Engineer: The target is a DUF2177 family protein from Burkholderiales.

Target sequence: MLAAWGVALLITGVLDAWWLGSMARQFYRRALAPWMAEPVRWQPAALFYLGYPLALVLLALTPWPEDGTTAAWRSALAGLMAYGTYDLTNLATVRGWPRRLAPVDMAWGTVASAAAGWGAWMVMT

Starting nanobody, numbered sequentially: QVQLQESGGGLVQAGGSLRLSCAASGSVSDYYMMTWYRQAPGKQREWVATMDVYDQPNYASSVEGRFTLSRDNAKNTVYLQMNSLKPEDTAVYYCNLYRLGVDYWGQGTQVTVSS

Predicted structure:
């Protein structure tokens, strides 16, 4: 449990660093500019960064998958649900919310979660 | 410090057209939303249209197909082209700029549509 969480945390950390060190950072700054905190509140961000990989392991890798395809698929679904909740509920309710944010962010969340869950499964198996 | 100046309002016959302008001046250095609202006498202020941070317009159903947003970034100006005007479009039209959690409002411009 703790080791799987640690591996998932490392993978999401590396993927997020790569994603937000690329052109994606500018995409999100533009998309969220009307509402962006300056500076970003690090305490909620840290809580999410630590908590999301734990939830992914608990929801997608419990019970422990028999193969990597199951680990990836369950983790992808968890990512889609989590990111879809944020992106789609805001798109539905917040006036002026950018229409292009949801597909880009949900695709990222799905792929990143699949990679994290699969990677944690691979290392711990 | 952003200041907004609406212009282009006036009196027009039903079926006519007007183009409203909202010119932004001051420290406009980041991405923002521009929104048009309108308020008729004795009524609550009504959302009309929003130009999002990617310059994609969204319209209220009451004006969809008749009103068109556009932006001139060189002049920091957003235009609202109002076609096929109806008497129920009569209101004071306000522009709003929303940036970094702060709303900026213009003074409003009167649009009157006679039957």
């Amino acid at each position: 449990m703790l080791a799987a969480w640690g591996v998932a945390l490392l993978i999401t950390g590396v993927l997020d660093a790569w994603w937000l060190g690329s052109m994606a950072r500018q995409f999100y700054r533009r998309a969220l500019a009307p509402w962006m905190a300056e500076p970003v509140r690090w305490q909620p961000a840290a809580l999410f960064y630590l908590g999301y990989p734990l939830a992914l392991v608990l929801l997608a890798l419990t019970p422990w998958p028999e193969d990597g395809t199951t680990a990836a698929w369950r983790s992808a679904l968890a990512g889609l649900m989590a990111y879809g909740t944020y992106d789609l509920t805001n798109l539905a309710t917040v006036r002026g919310w950018p229409r292009r944010l949801a597909p880009v962010d949900m695709a990222w969340g799905t792929v990143a979660s699949a990679a994290a869950g699969w990677g944690a499964w691979m290392v711990m198996t | 410090q952003v200041q907004l100046q609406e212009s282009g309002g006036g009196l027009v016959q039903a079926g006519g057209s007007l183009r409203l302008s909202c010119a932004a001046s001051g420290s406009v250095s980041d991405y923002y939303m521009m929104t048009w609202y309108r308020q008729a006498p004795g009524k609550q202020r009504e959302w009309v249209a929003t130009m999002d941070v990617y310059d994609q317009p969204n319209y209220a159903s009451s004006v969809e197909g008749r009103f068109t947003l556009s932006r001139d970034n060189a002049k920091n100006t957003v235009y609202l082209q109002m076609n096929s005007l109806k008497p129920e479009d009569t209101a004071v039209y306000y522009c709003n700029l929303y940036r970094l959690g702060v709303d900026y409002w213009g003074q409003g411009t009167q649009v009157t549509v006679s039957s």

Analyst: Every structure and binding outcome here is a computed prediction, not a measurement.

Engineer: The first variant is p.Asp52Asn + p.Tyr54Ala, in CDR2. Binder Asp52 grazes the target's Gly96, Pro98 and Arg99. Tyr54 lies against target Phe27, Arg30, Ala31, Pro98 and Arg100, hydrogen-bonding to the backbone of Phe27 and Ala31. What happens?

Analyst: It is a poorer predicted binder, with no reliable placement on the target. Losing the ring or the negative charge could each be responsible. The starting design remains the incumbent.

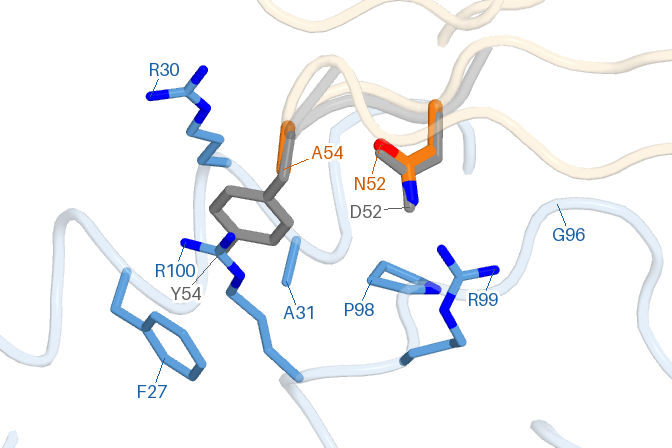
Variant p.Asp52Asn + p.Tyr54Ala is overlaid on the earlier pose near target Phe27, Arg30 and Arg99, with old side chains gray, new ones orange and target residues blue. Each close-up shows one of several predicted models, with close polar atoms joined by dashes; a bond that most other predictions lack is treated as absent in the text.

Engineer: What about p.Tyr98Trp, in CDR3? The tyrosine rests on the target's loop residues Pro34 and Trp35.

Analyst: That is expected to reduce affinity, and the binding mode becomes uncertain. The larger indole may not fit against that loop.

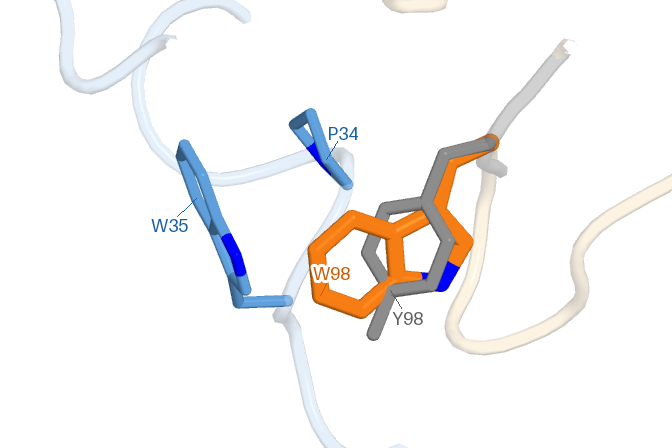
Substitution p.Tyr98Trp is shown with target Pro34 and Trp35.

Engineer: Next is p.Asp52Asn + p.Pro57Arg. Asp52 makes only its glancing contacts, while the backbone of CDR2's Pro57 hydrogen-bonds to target Arg99.

Analyst: The pair is predicted to be damaging, and no trustworthy pose emerges. Both substitutions make the binder more positive near an arginine, a plausible cost, but their effects can't be separated.

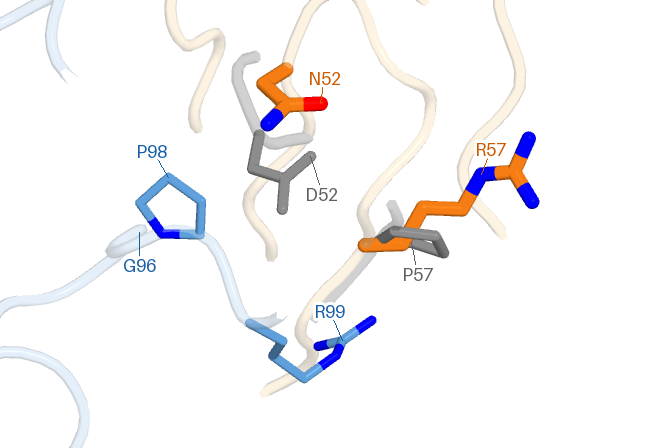
Variant p.Asp52Asn + p.Pro57Arg is overlaid on the earlier pose beside target Gly96, Pro98 and Arg99.

Engineer: And p.Val53Ile? This CDR2 valine nestles against target Arg30, Ala31 and Pro34, and its backbone hydrogen-bonds to Arg30.

Analyst: Predicted affinity falls, and the complex can't be modelled with confidence. Isoleucine adds just one carbon, so I infer a tight fit where the target's helix meets its loop.

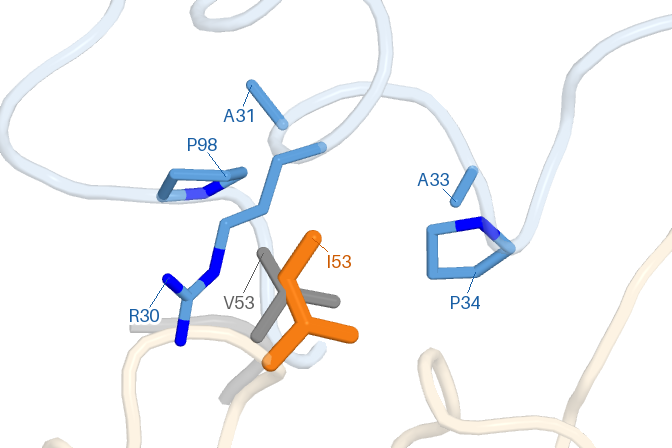
Substitution p.Val53Ile is shown among target Arg30, Ala31 and Pro34.

Engineer: How does p.Asp52Asn do alone, given how lightly the aspartate touches target Gly96, Pro98 and Arg99?

Analyst: It too is a poorer predicted binder, without a dependable pose, so it could account for both earlier losses that include it. Such light contacts explain little. The carboxylate may complement the nearby target arginine or help shape CDR2.

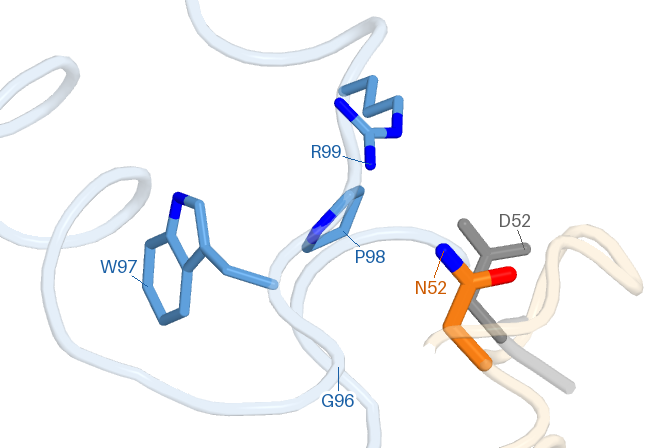
Substitution p.Asp52Asn is shown near target Gly96, Pro98 and Arg99.

Engineer: Now p.Tyr54Phe. The tyrosine has those hydrogen bonds to the backbone of target Phe27 and Ala31, plus packing from its ring.

Analyst: This is a better predicted binder and becomes the incumbent. The hydrogen bonds go, but phenylalanine still contacts target Phe27, Arg30, Ala31, Pro98 and Arg100. The ring seems to be what counts, and the hydroxyl's bonds may not repay the cost of taking it out of water.

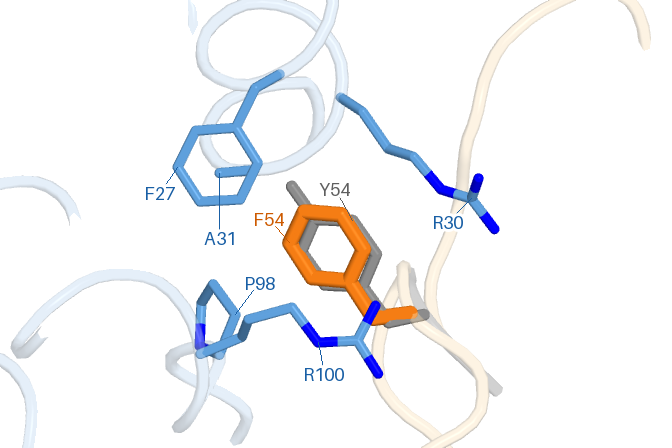
Substitution p.Tyr54Phe is shown with target Phe27, Arg30, Ala31, Pro98 and Arg100.

Engineer: On that background, what does p.Leu100Tyr do? This CDR3 leucine only skims target Ala33, Pro34 and Glu38.

Analyst: It is predicted to be neutral, so the incumbent stays. Tyrosine rests on target Ala33 and forms main-chain hydrogen bonds with Ala33 and Pro34. Such bonds need no particular side chain, which may be why the ring brings no gain.

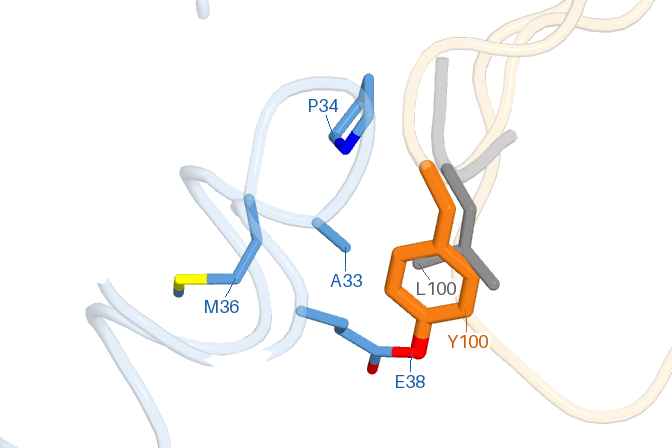
Substitution p.Leu100Tyr is shown near target Ala33, Pro34 and Glu38.

Engineer: In CDR1 we have p.Asp30Glu + p.Met33Glu. Binder Asp30 sits near the like-charged target Glu38, and Met33 covers target Pro34, Trp35 and Gly96.

Analyst: Together they are expected to reduce affinity sharply, leaving no credible pose. Position 30 keeps its potential repulsion, while position 33 brings a charge to a largely nonpolar patch. I suspect the latter, though this variant can't establish it.

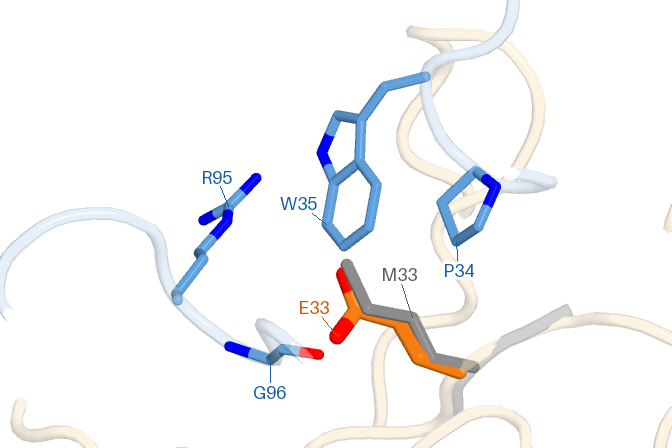
Substitution p.Met33Glu is shown with target Pro34, Trp35 and Gly96.

Engineer: What about p.Met33Arg, replacing the same methionine over target Pro34, Trp35 and Gly96?

Analyst: The result is a poorer predicted binder. Arginine hydrogen-bonds to the backbone of target Arg95 and still touches Gly96, but gives up Pro34 and Trp35. The polar bond apparently doesn't replace that hydrophobic contact.

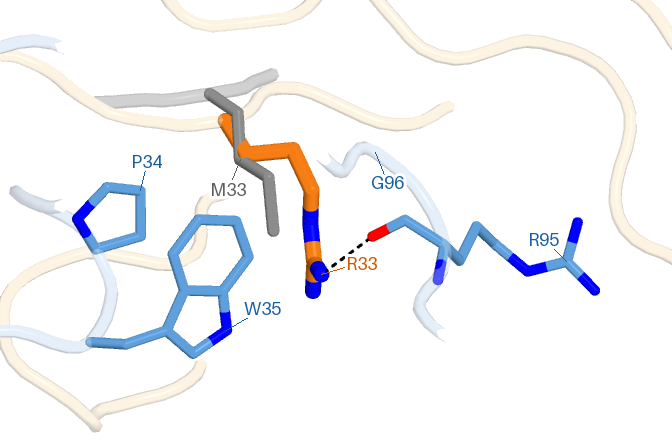
Substitution p.Met33Arg is shown with target Pro34, Trp35, Arg95 and Gly96.

Engineer: And p.Met33Leu, on that same patch?

Analyst: Leucine is predicted to be advantageous and joins Phe54 in the incumbent. It keeps the contacts with target Pro34, Trp35 and Gly96, although binder Val53 loses a contact with target Pro98 in this model. The contacts alone don't explain the gain; a less flexible nonpolar side chain may settle there more easily.

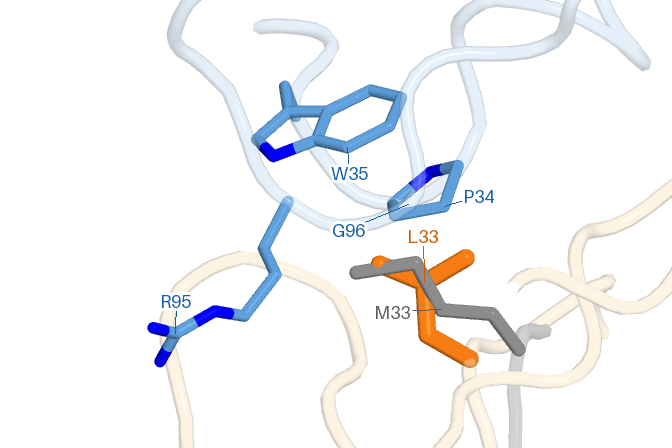
Substitution p.Met33Leu is shown with target Pro34, Trp35 and Gly96.

Engineer: Next comes p.Tyr31Gln, in CDR1. In the incumbent, the tyrosine leans on target Arg30 and Ala33.

Analyst: We can expect it to reduce affinity. Glutamine reaches the same residues, so the reason isn't obvious. A flat ring may cover the arginine better than a flexible amide does.

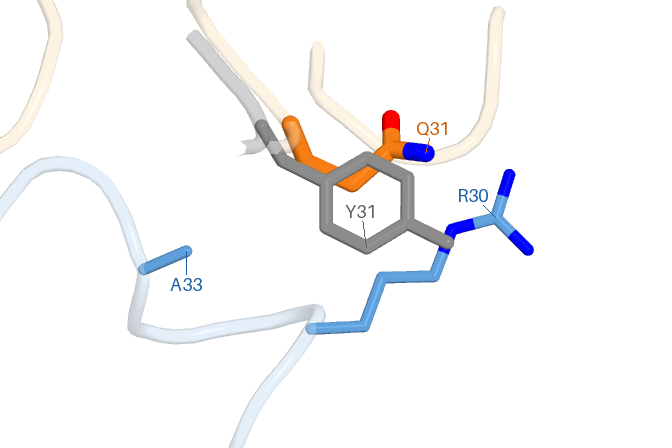
Substitution p.Tyr31Gln is shown beside target Arg30 and Ala33.

Engineer: Then p.Tyr31Met + p.Phe54Gln? Both binder rings touch target Arg30, with Tyr31 also on Ala33, and Phe54 on Phe27, Ala31, Pro98 and Arg100.

Analyst: That is a far poorer predicted binder, and its position on the target is unresolved. Removing both rings probably strips away much of the packing around the target helix, but I can't apportion the loss.

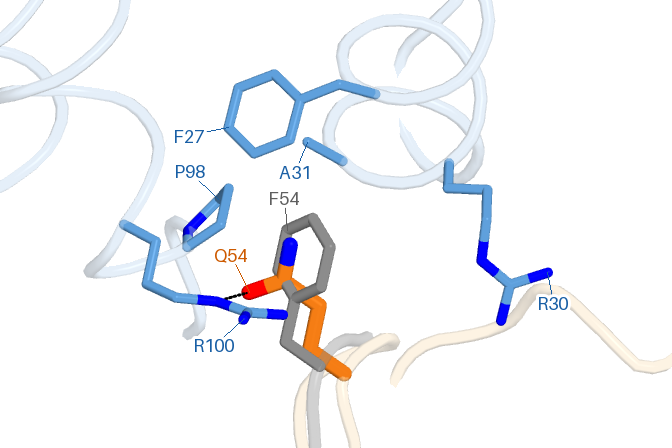
Substitution p.Phe54Gln is shown with target Phe27, Arg30, Ala31, Pro98 and Arg100.

Engineer: How about p.Asn58Asp + p.Tyr98Leu? Binder Asn58, in CDR2, hydrogen-bonds to target Arg99, and Tyr98 sits on target Pro34 and Trp35.

Analyst: The combination is expected to enhance affinity, and both substitutions enter the incumbent. Asp58 lies against target Arg99 and forms a salt bridge with it, while Leu98 retains Pro34 and Trp35. Binder Leu100 gains a main-chain hydrogen bond with target Ala33, and binder Tyr31 slips off that alanine. Charge pairing or a neater nonpolar fit could explain the gain; neither substitution is tested alone.

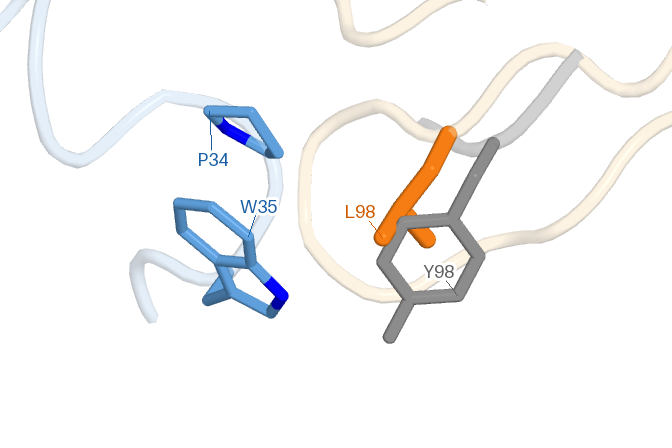
Substitution p.Tyr98Leu is shown against target Pro34 and Trp35.

Engineer: Now p.Leu100Arg. The leucine's backbone is hydrogen-bonded to that of target Ala33 and Pro34.

Analyst: Arginine is predicted to be tolerated, with no real change, so leucine stays. The same bonds persist. As with tyrosine, the main chain seems to do the work here.

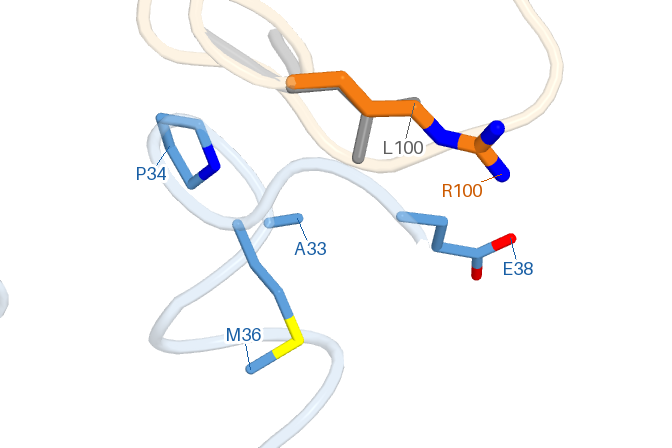
Substitution p.Leu100Arg is shown near target Ala33, Pro34 and Glu38.

Engineer: What of p.Tyr32Trp + p.Leu33Arg, in CDR1? Binder Tyr32 just brushes target Pro34, while Leu33 covers Pro34, Trp35 and Gly96.

Analyst: Predicted affinity drops steeply. Trp32 remains marginal to the interface. Arg33 touches target Pro34 and Gly96 and bonds to the backbone of Arg95, but misses Trp35. That echoes the earlier arginine variant, though the tryptophan may add to the cost.

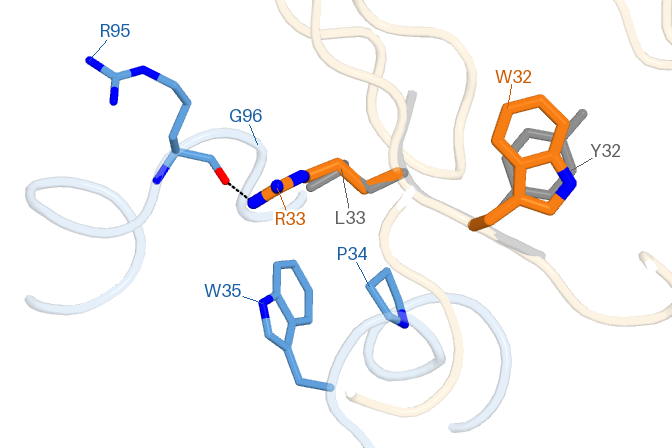
Variant p.Tyr32Trp + p.Leu33Arg is shown with target Pro34, Trp35, Arg95 and Gly96.

Engineer: And p.Leu98Ala, where the leucine meets target Pro34 and Trp35?

Analyst: It is predicted to be severely damaging. Alanine scarcely reaches Pro34 and loses Trp35. Taken with the tryptophan result, this suggests the site needs a hydrophobic side chain of intermediate bulk.

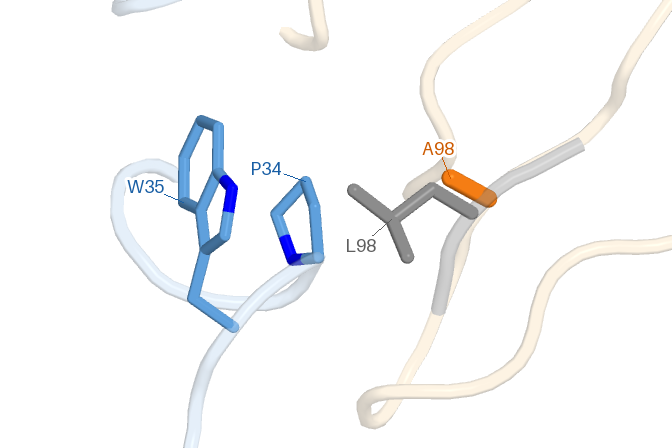
Substitution p.Leu98Ala is shown beside target Pro34 and Trp35.

Engineer: Next is p.Asp52Ile. The aspartate still has only faint contact with target Gly96, Pro98 and Arg99.

Analyst: This makes a much poorer predicted binder. Isoleucine presses on target Gly96, and binder Asp55 gains a salt bridge with Arg99 and a hydrogen bond to its backbone. However, binder Val53 loses its bond to target Arg30 and its contact with Ala31, and Phe54 leaves target Pro98. CDR2 appears to shift, so Asp52 may hold the loop in a way neither asparagine nor isoleucine can.

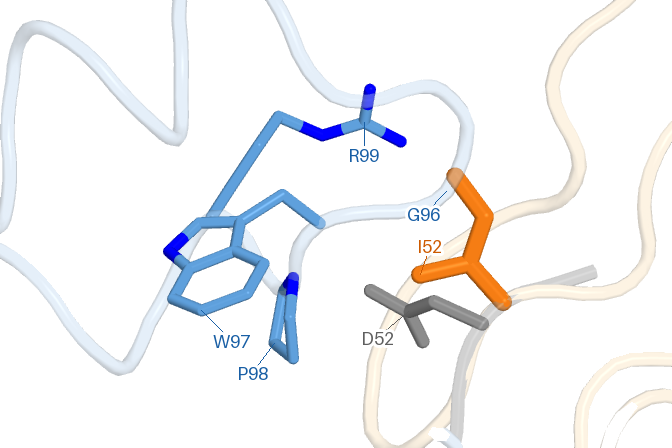
Substitution p.Asp52Ile is shown near target Gly96, Pro98 and Arg99.

Engineer: What does p.Leu33Tyr do at the leucine's patch of target Pro34, Trp35 and Gly96?

Analyst: A large loss of affinity is expected, with no convincing pose. Methionine and leucine both fit, so the rigid phenol ring is probably too bulky or too polar.

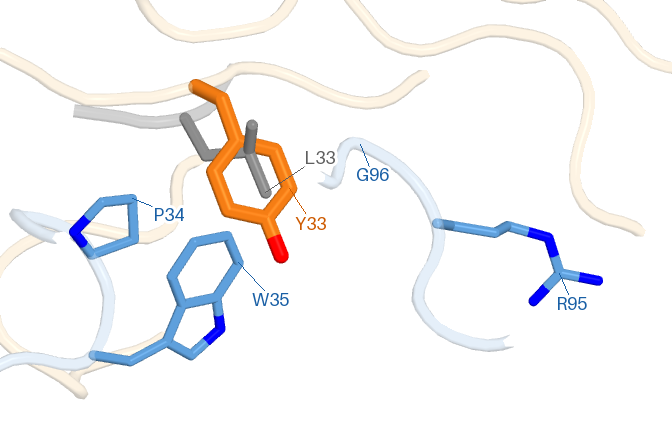
Substitution p.Leu33Tyr is shown with target Pro34, Trp35 and Gly96.

Engineer: And p.Val53Tyr? The valine now contacts target Arg30, Ala31, Pro34 and Pro98, with its backbone bonded to Arg30.

Analyst: Tyrosine is predicted to be highly damaging, and the binder finds no well-defined placement. Alongside isoleucine, it points to a site with little spare room.

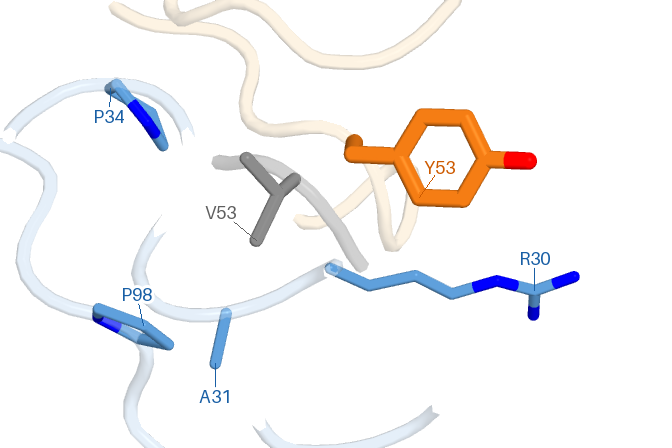
Substitution p.Val53Tyr is shown among target Arg30, Ala31, Pro34 and Pro98.

Engineer: Which design comes out best overall?

Analyst: The one carrying p.Met33Leu + p.Tyr54Phe + p.Asn58Asp + p.Tyr98Leu. It is a far better predicted binder than the start, although confidence in its modelled interface is only moderate.

Final sequence: QVQLQESGGGLVQAGGSLRLSCAASGSVSDYYLMTWYRQAPGKQREWVATMDVFDQPDYASSVEGRFTLSRDNAKNTVYLQMNSLKPEDTAVYYCNLLRLGVDYWGQGTQVTVSS

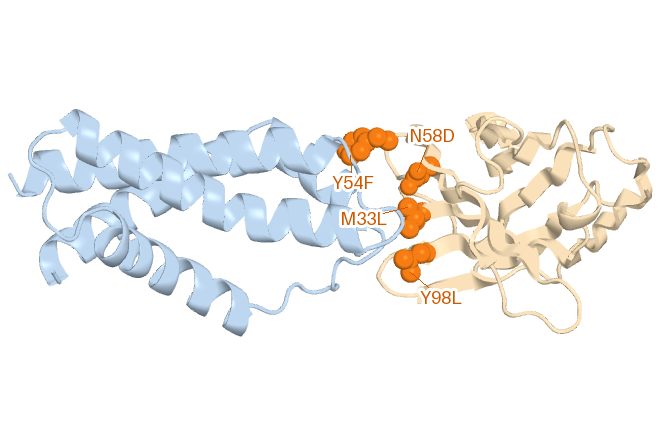
The final complex has the target in pale blue, the binder in pale orange and the side chains that differ from the start as orange spheres.

Engineer: So what does this target want from a binder?

Analyst: The predictions favor closely fitted nonpolar side chains. Over target Pro34 and Trp35, that means leucine at binder position 33 and a medium-sized hydrophobic residue at 98. Along the helix around target Arg30, they favor tyrosine at binder position 31, a small valine at 53 and phenylalanine at 54.

Near target Arg99 they favor negative charge: keep binder Asp52, while Asp58 supplies a salt bridge, though its benefit is seen only together with Leu98. The backbones of binder Pro57, Leu100 and Gly101 add hydrogen bonds, with some side-chain freedom at 100, and framework Trp47 rests on target Arg95 but is untested.

They argue against charge or tyrosine at binder position 33, extra bulk at 53, alanine or tryptophan at 98, and giving up Asp52 just because its contacts look slight.